Engineer: The surface this nanobody covers is mostly helical, with a basic patch, an acidic patch and a short loop. It belongs to a YjcQ family protein from Lentibacillus, possibly just one domain of it.

Target: MGFSRRKLRYSIIKEFDKGERPTHETFGVNQEDYVKFLRELQDDGYITGITFTKTSLLGRPRPTPLGEKYVDENSPLARSYRTAKELRDWIRL

Starting nanobody: EVQLVESGGGVVQPGGSLRLSCVASRIISNGYVMAWYRQTPGNQRDWLATIHSDGSINYADSVKGRFTVSRDNAKNTVYLQMNSLRPEDTALYYCRDSDNDYWGQGTLVTVSS

Backbone model:
Amino acid sequence: MGFSRRKLRYSIIKEFDKGERPTHETFGVNQEDYVKFLRELQDDGYITGITFTKTSLLGRPRPTPLGEKYVDENSPLARSYRTAKELRDWIRL
Amino acid sequence: EVQLVESGGGVVQPGGSLRLSCVASRIISNGYVMAWYRQTPGNQRDWLATIHSDGSINYADSVKGRFTVSRDNAKNTVYLQMNSLRPEDTALYYCRDSDNDYWGQGTLVTVSS
């Protein structure tokens, strides 16, 4: 199942900025891929606050200033995101 | 479609320096978030650094202060300057287009006496 990495990044950052706690089901991706993507987002510097254990994700995920800049400055994704009914459909390729 | 080609790997002594290049063969549309990784045999690829579209850079703790990323947008090229190299830095080095999930084939760096 293919998804847009740019849209998934956008939606995760926005959901965390709103204080939401989405799961892999929110985005229609399998759990392993979701965890890998979260690790990549944190490595890349878009989000922070996650501790990755063998069995779980701990902590309070939140955007970094870089993550906030990404979503604030991405007007095409912002316009499209506002009209999406389901994030799983919106990110799908 | 884009191809990424790493170059600049080689054999250096401990304490030495190398500069790696990653050239994109075509324009990378909206995907100018580029990252460097490395891999040793039998292990997963380790993240080293990411350079974002605005030029900001995030580094792994293991390489901060020794490695520097830069980019020349006109040449579609990202660089990795590696200083104070150690035997532990011996690995196959990859660049990645993080937006589109493209990987290069890698360039080998060997740090040995």

Analyst: Numbering is sequential along each chain, with no antibody scheme. Every structure here is modelled, and every verdict on binding comes from a prediction of the interface, not a measurement. The target's basic patch is Arg5, Arg6 and Arg9, faced mainly by the binder's CDR3. Its acidic patch is Glu40, Asp43 and Asp44. Binder CDR2 covers the last two, along with the target's loop residue Tyr46 and helical Leu66 and Lys69.

Engineer: The first step is S56T/S98K. How does it compare with the start?

Analyst: It is disfavored by the calculation, so the start remains the current lead. In CDR2, Thr56 rests against target Leu66, which serine only grazed. In CDR3, Lys98 keeps serine's backbone hydrogen bond to target Arg5, adds one to Arg9, and forms salt bridges with Glu40 and Asp44. Its positive charge near Arg5 may be a cost, but the contacts don't clearly explain the loss.

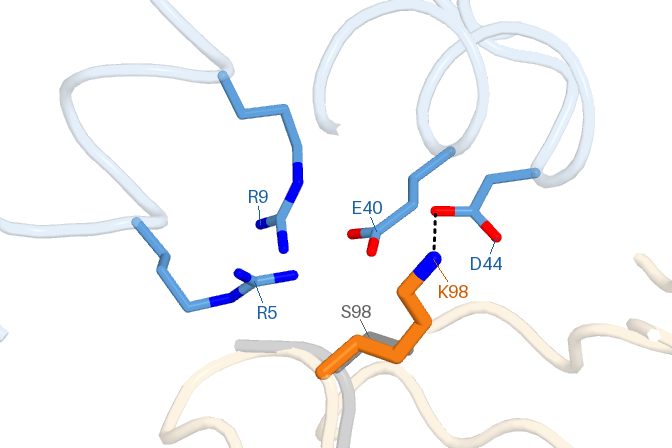
S98K beside target Arg5, Arg9, Glu40 and Asp44, with the old side chain gray, the new one orange and target residues blue. These views use one predicted model apiece and draw its polar contacts as dashes; the text follows the consensus of the predictions, so the two can differ.

Engineer: What about V33F/S98T?

Analyst: That is expected to reduce affinity greatly. Val33 in CDR1 brushed target Tyr46, and binder Ser98 bonded to target Arg5 through the backbone. The variant has no reliable placement on the target, so there are no new contacts to read. Both side chains grow, but neither edit is isolated.

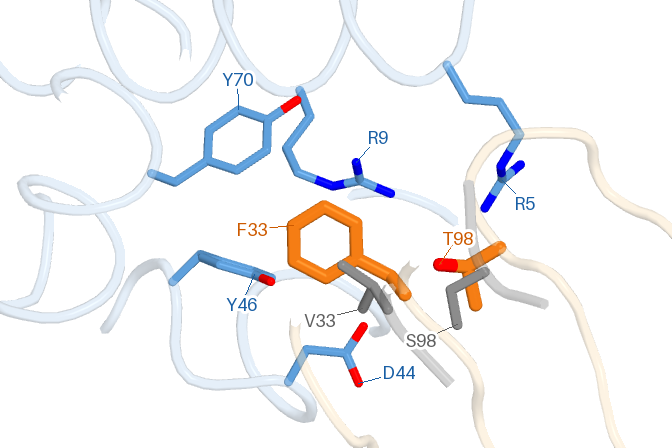
V33F/S98T with target Arg5, Arg9, Asp44, Tyr46 and Tyr70.

Engineer: And S98G/D99E, both in CDR3?

Analyst: The calculation strongly disfavors it and cannot settle on a bound arrangement. Binder Asp99 formed salt bridges with target Arg6 and Arg9. Glutamate keeps the charge but reaches farther, while glycine loosens the adjacent backbone. Either might upset the loop's fit.

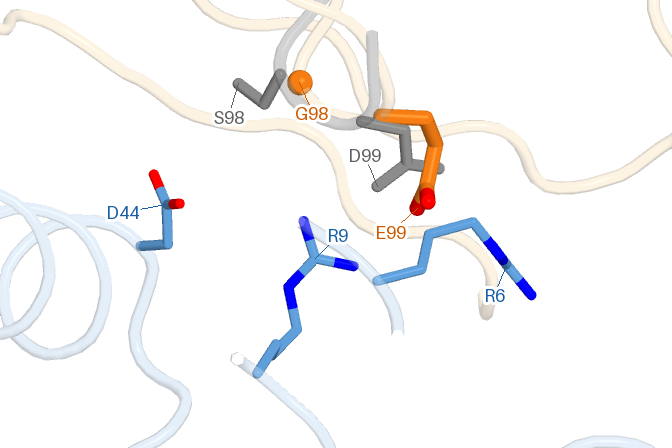
S98G/D99E laid onto the earlier design's pose, with target Arg6, Arg9 and Asp44.

Engineer: How does N30S/D101E fare?

Analyst: A large drop in affinity is expected. Asn30 in CDR1 made a backbone hydrogen bond to target Arg6, and Asp101 in CDR3 lay against target Arg5. The variant's position is uncertain, even though both edits are chemically conservative.

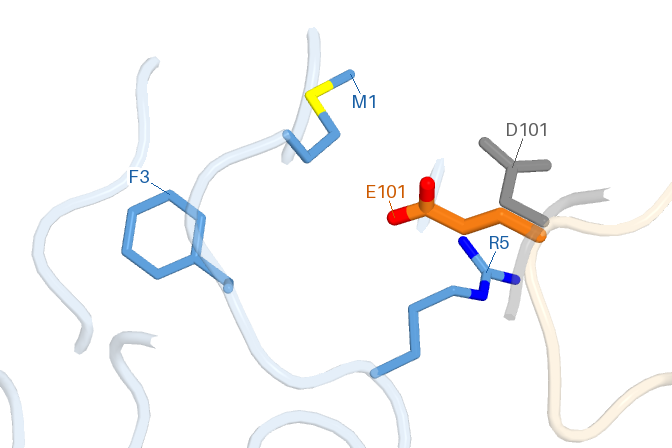
D101E with target Met1, Phe3 and Arg5.

Engineer: What happens with T50L/R96F?

Analyst: It is heavily disfavored by the calculation, and no dependable complex emerges. Thr50 in CDR2 hydrogen-bonded to target Asp44, and Arg96 in CDR3 formed a salt bridge with target Glu40. Leucine and phenylalanine side chains can do neither, which plausibly leaves those acids without partners.

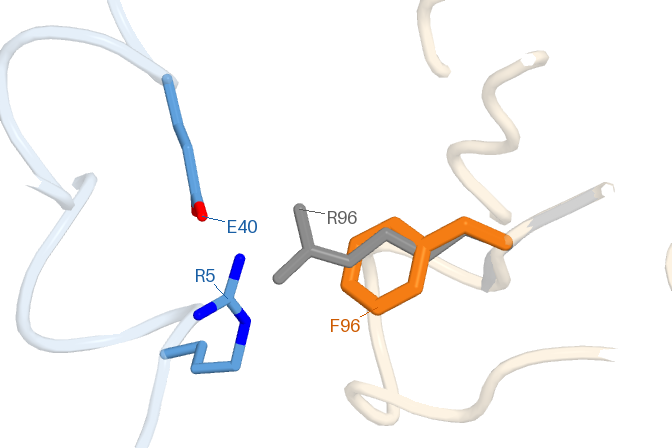
R96F laid onto the earlier design's pose, with target Arg5 and Glu40.

Engineer: Next is N30S/S98Y.

Analyst: Affinity is expected to fall sharply, and the model cannot place the binder with confidence. The original residues made backbone hydrogen bonds to target Arg6 and Arg5, respectively. A rigid ring might fit poorly at binder position 98, though this pair can't establish that.

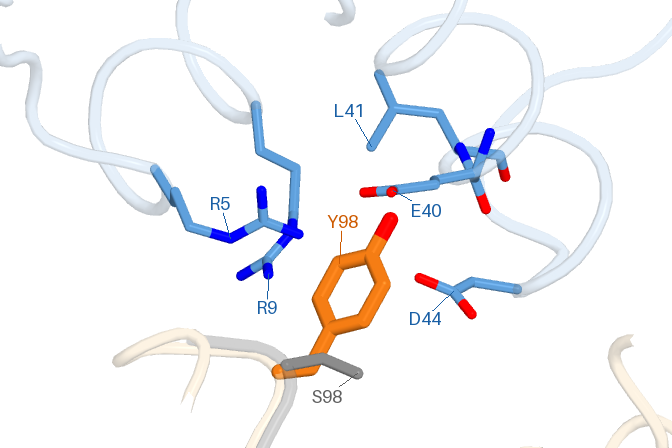
S98Y laid onto the earlier design's pose, with target Arg5, Arg9, Glu40, Leu41 and Asp44.

Engineer: And N30S/Y32E, both in CDR1?

Analyst: This is favored by the calculation and becomes the current lead. Binder Ser30 loses the bond to target Arg6 and has no lasting contact. Binder Glu32 just reaches Arg6, whereas tyrosine had no steady partner. An acid near the basic patch may help, but so light a contact explains little. Since N30S can be tolerated, suspicion in its earlier pairings shifts toward D101E and S98Y.

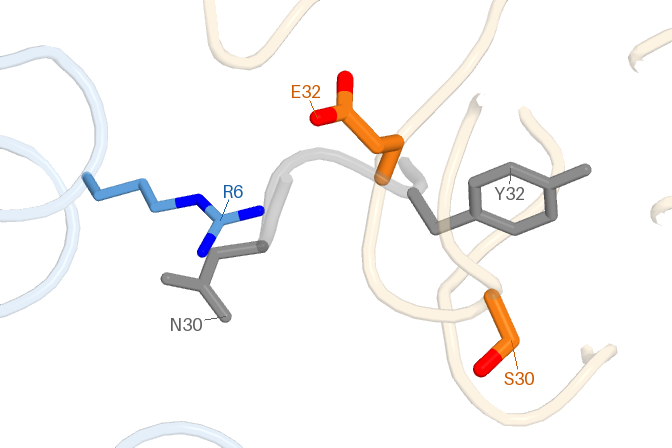
N30S/Y32E with target Arg6.

Engineer: On that background, what does R96P/N100D do?

Analyst: It is expected to reduce affinity severely, with no trustworthy docking. In CDR3, Asn100 had no regular target contact, while Arg96 paired with target Glu40. Proline removes that charge and constrains the backbone, so I suspect it more, without proof.

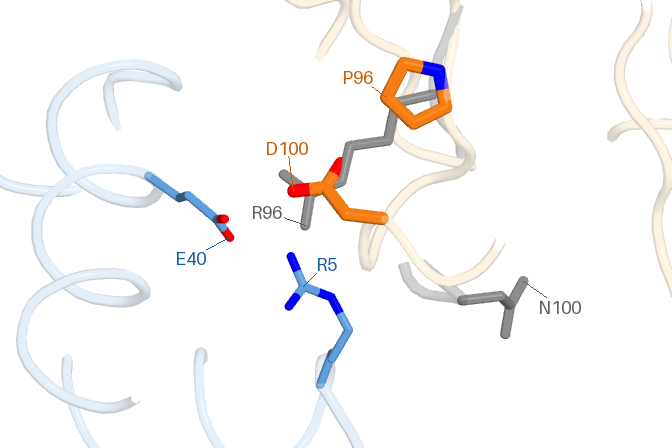
R96P/N100D laid onto the earlier design's pose, with target Arg5 and Glu40.

Engineer: What about D54E/D101K?

Analyst: The calculation disfavors it by a wide margin and leaves the binding mode unresolved. Asp54 in CDR2 had a salt bridge with target Lys69, which a longer acid might misalign. Binder position 101 lay against target Arg5, where lysine could bring repulsion.

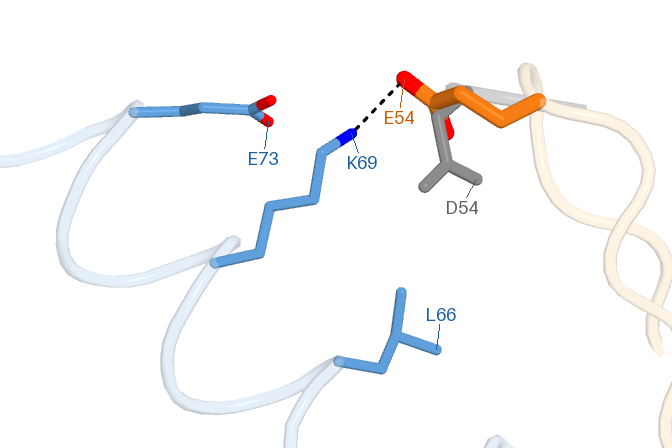
D54E with target Leu66, Lys69 and Glu73.

Engineer: And E32Q/D101Q?

Analyst: Expect a steep loss of affinity. Binder Glu32 and Asp101 sat by target Arg6 and Arg5, and no clear pose survives their replacement. Neutralizing both may weaken attraction to the basic patch. Yet the variant with Glu101 also fared badly, so length may matter there as well as charge.

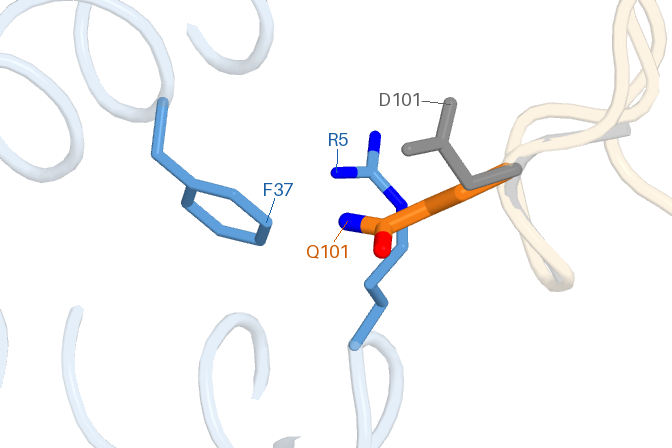
D101Q laid onto the earlier design's pose, with target Arg5 and Phe37.

Engineer: How does N58L/R96G come out?

Analyst: It comes out strongly disfavored by the calculation, with no convincing placement. Asn58 in CDR2 lay against target Asp44, a charged neighbor that may suit leucine poorly. Glycine at binder position 96 also gives up the salt bridge to target Glu40.

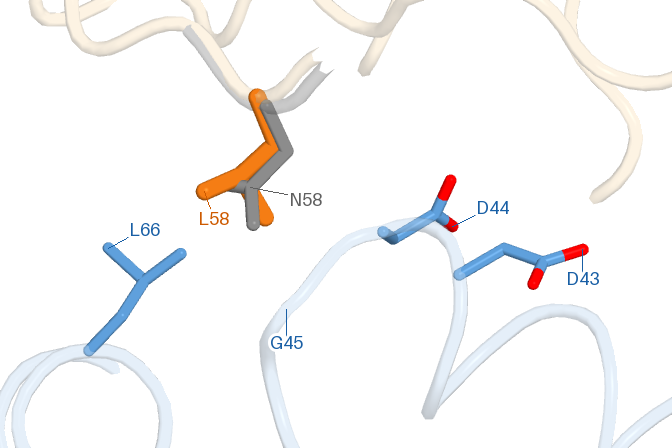
N58L laid onto the earlier design's pose, with target Asp43, Asp44, Gly45 and Leu66.

Engineer: Then R96Y/D101Q?

Analyst: That is expected to reduce affinity substantially. Binder Tyr96 lies against target Glu40 and hydrogen-bonds to it and to Arg5, and binder Gln101 still touches Arg5. Arginine's like-charge clash with Arg5 is gone, but so is its salt bridge with Glu40. Neutral contacts may be poor substitutes for charged ones here, though the edits can't be separated.

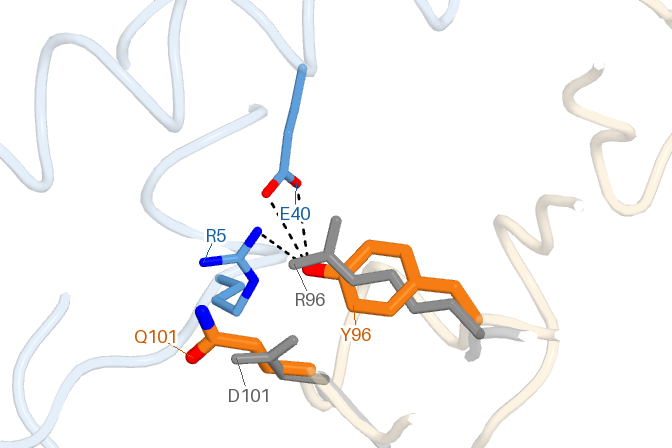
R96Y/D101Q with target Arg5 and Glu40.

Engineer: What comes of S56D/S98P?

Analyst: The calculation weighs heavily against it and gives no reliable complex. Aspartate puts a charge at binder position 56, which skimmed the target's hydrophobic Leu66. Proline at binder position 98 could distort the backbone that bonded to target Arg5.

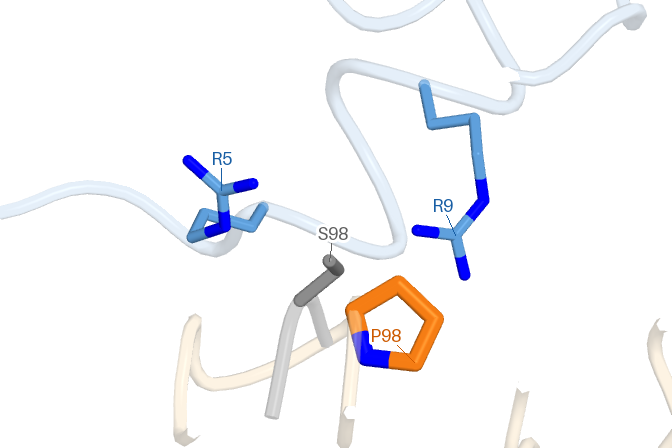
S98P with target Arg5 and Arg9.

Engineer: And E32N/H52W?

Analyst: A major reduction in affinity is expected, and the binder's position becomes uncertain. His52 in CDR2 nestled among target Asp44, Tyr46 and Leu66, hydrogen-bonding to Tyr46 and the Asp44 backbone. Tryptophan may be too large to keep that arrangement. The other edit removes the binder's acid near target Arg6.

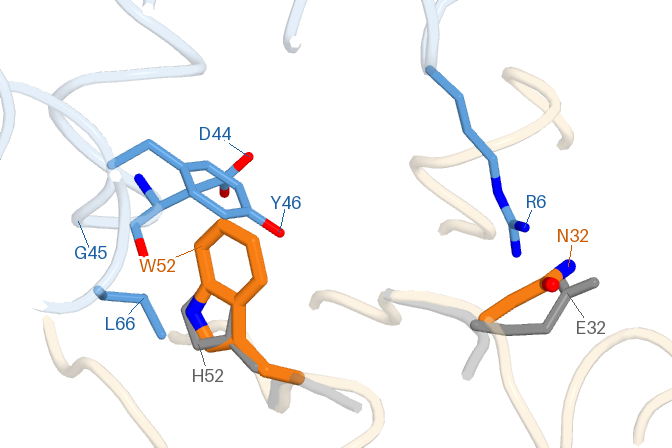
E32N/H52W laid onto the earlier design's pose, with target Arg6, Asp44, Gly45, Tyr46 and Leu66.

Engineer: How about S56T/N58T, both in CDR2?

Analyst: It is expected to enhance affinity, and both edits join the current lead. Binder Thr56 sits against target Leu66 more fully than serine did, presumably through its added methyl group. Binder Thr58 trades asparagine's contact with target Asp44 for a hydrogen bond to the Asp43 backbone. Either or both could supply the gain.

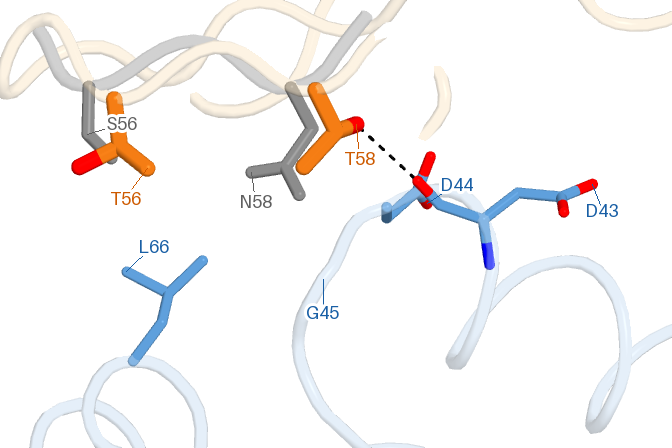
S56T/N58T with target Asp43, Asp44, Gly45 and Leu66.

Engineer: What does G31L/S98K do?

Analyst: The calculation favors it, making this the current lead. Position 31 in CDR1 has no consistent target contact before or after. Binder Lys98 keeps the backbone bond to target Arg5, lies along Glu40 and forms a salt bridge with Asp44, which may offset its charge near Arg5. But Thr56 and Lys98 were disfavored together in the first step. The surrounding edits evidently matter, so lysine alone can't take the credit.

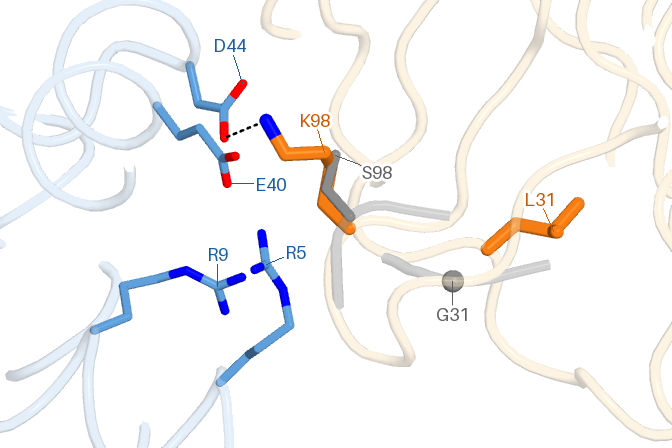
G31L/S98K with target Arg5, Arg9, Glu40 and Asp44.

Engineer: And K98N/D99H?

Analyst: Affinity is expected to drop a long way, with no credible pose. Binder Lys98 paired with target Asp44, and binder Asp99 with target Arg6 and Arg9. Removing both charges probably weakens CDR3's hold on both patches.

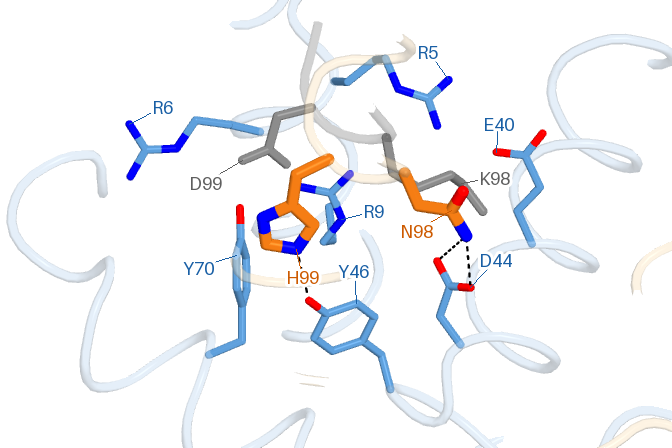
K98N/D99H with target Arg5, Arg6, Arg9, Glu40, Asp44, Tyr46 and Tyr70.

Engineer: What about V33M/K98N?

Analyst: That pair is strongly disfavored by the calculation, and its placement is unresolved. Binder Val33 lightly touched target Asp44 and Tyr46, where methionine may crowd. Asparagine forfeits lysine's salt bridge, but earlier leads docked with serine there, so lost charge is unlikely to explain everything.

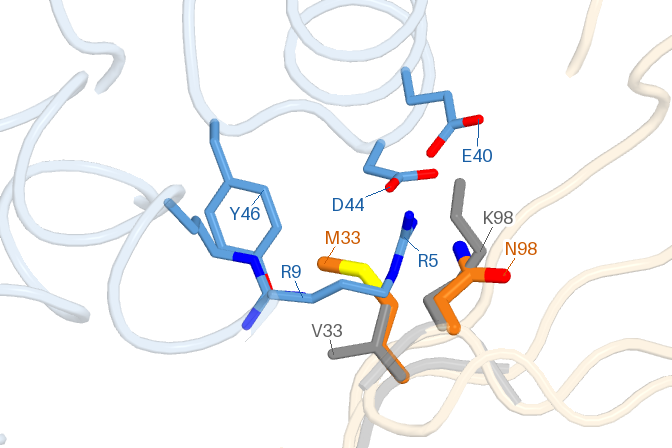
V33M/K98N laid onto the earlier design's pose, with target Arg5, Arg9, Glu40, Asp44 and Tyr46.

Engineer: Which design is best overall?

Analyst: The one carrying N30S/G31L/Y32E/S56T/N58T/S98K. Its modelled interface is confident, and the calculation favors it far above the start.

Its sequence is: EVQLVESGGGVVQPGGSLRLSCVASRIISSLEVMAWYRQTPGNQRDWLATIHSDGTITYADSVKGRFTVSRDNAKNTVYLQMNSLRPEDTALYYCRDKDNDYWGQGTLVTVSS

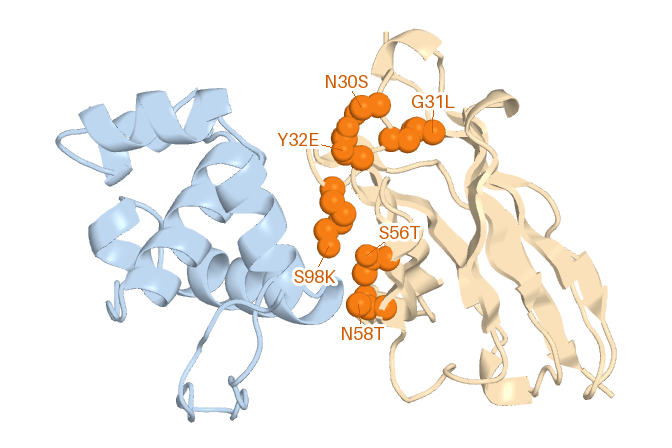
The whole final complex, with the target pale blue, the binder pale orange and side chains that differ from the start as orange spheres.

Engineer: So what does this target want from a binder?

Analyst: The predictions favor a CDR3 that matches both charged patches. Binder Asp99 pairs with target Arg6 and Arg9, and binder Asp101 lies against Arg5. Binder Arg96 and, in a suitable background, Lys98 answer target Glu40 and Asp44.

In CDR2 they favor compact polar side chains: Thr50 bonding to target Asp44, His52 fitting among Asp44, Tyr46 and Leu66, and Asp54 pairing with Lys69. Threonines at binder positions 56 and 58 suit target Leu66 and the Asp43 backbone, while framework Trp47 covers Asp43. CDR1 positions 30 to 32 have more latitude, and an acid near target Arg6 may help.

The predictions argue against removing or lengthening the binder's interface acids, replacing Arg96, enlarging Val33 or His52, putting proline in CDR3, and setting hydrophobic side chains against the acidic patch. Because every edit came paired with another, these are patterns across designs, not verdicts on single residues.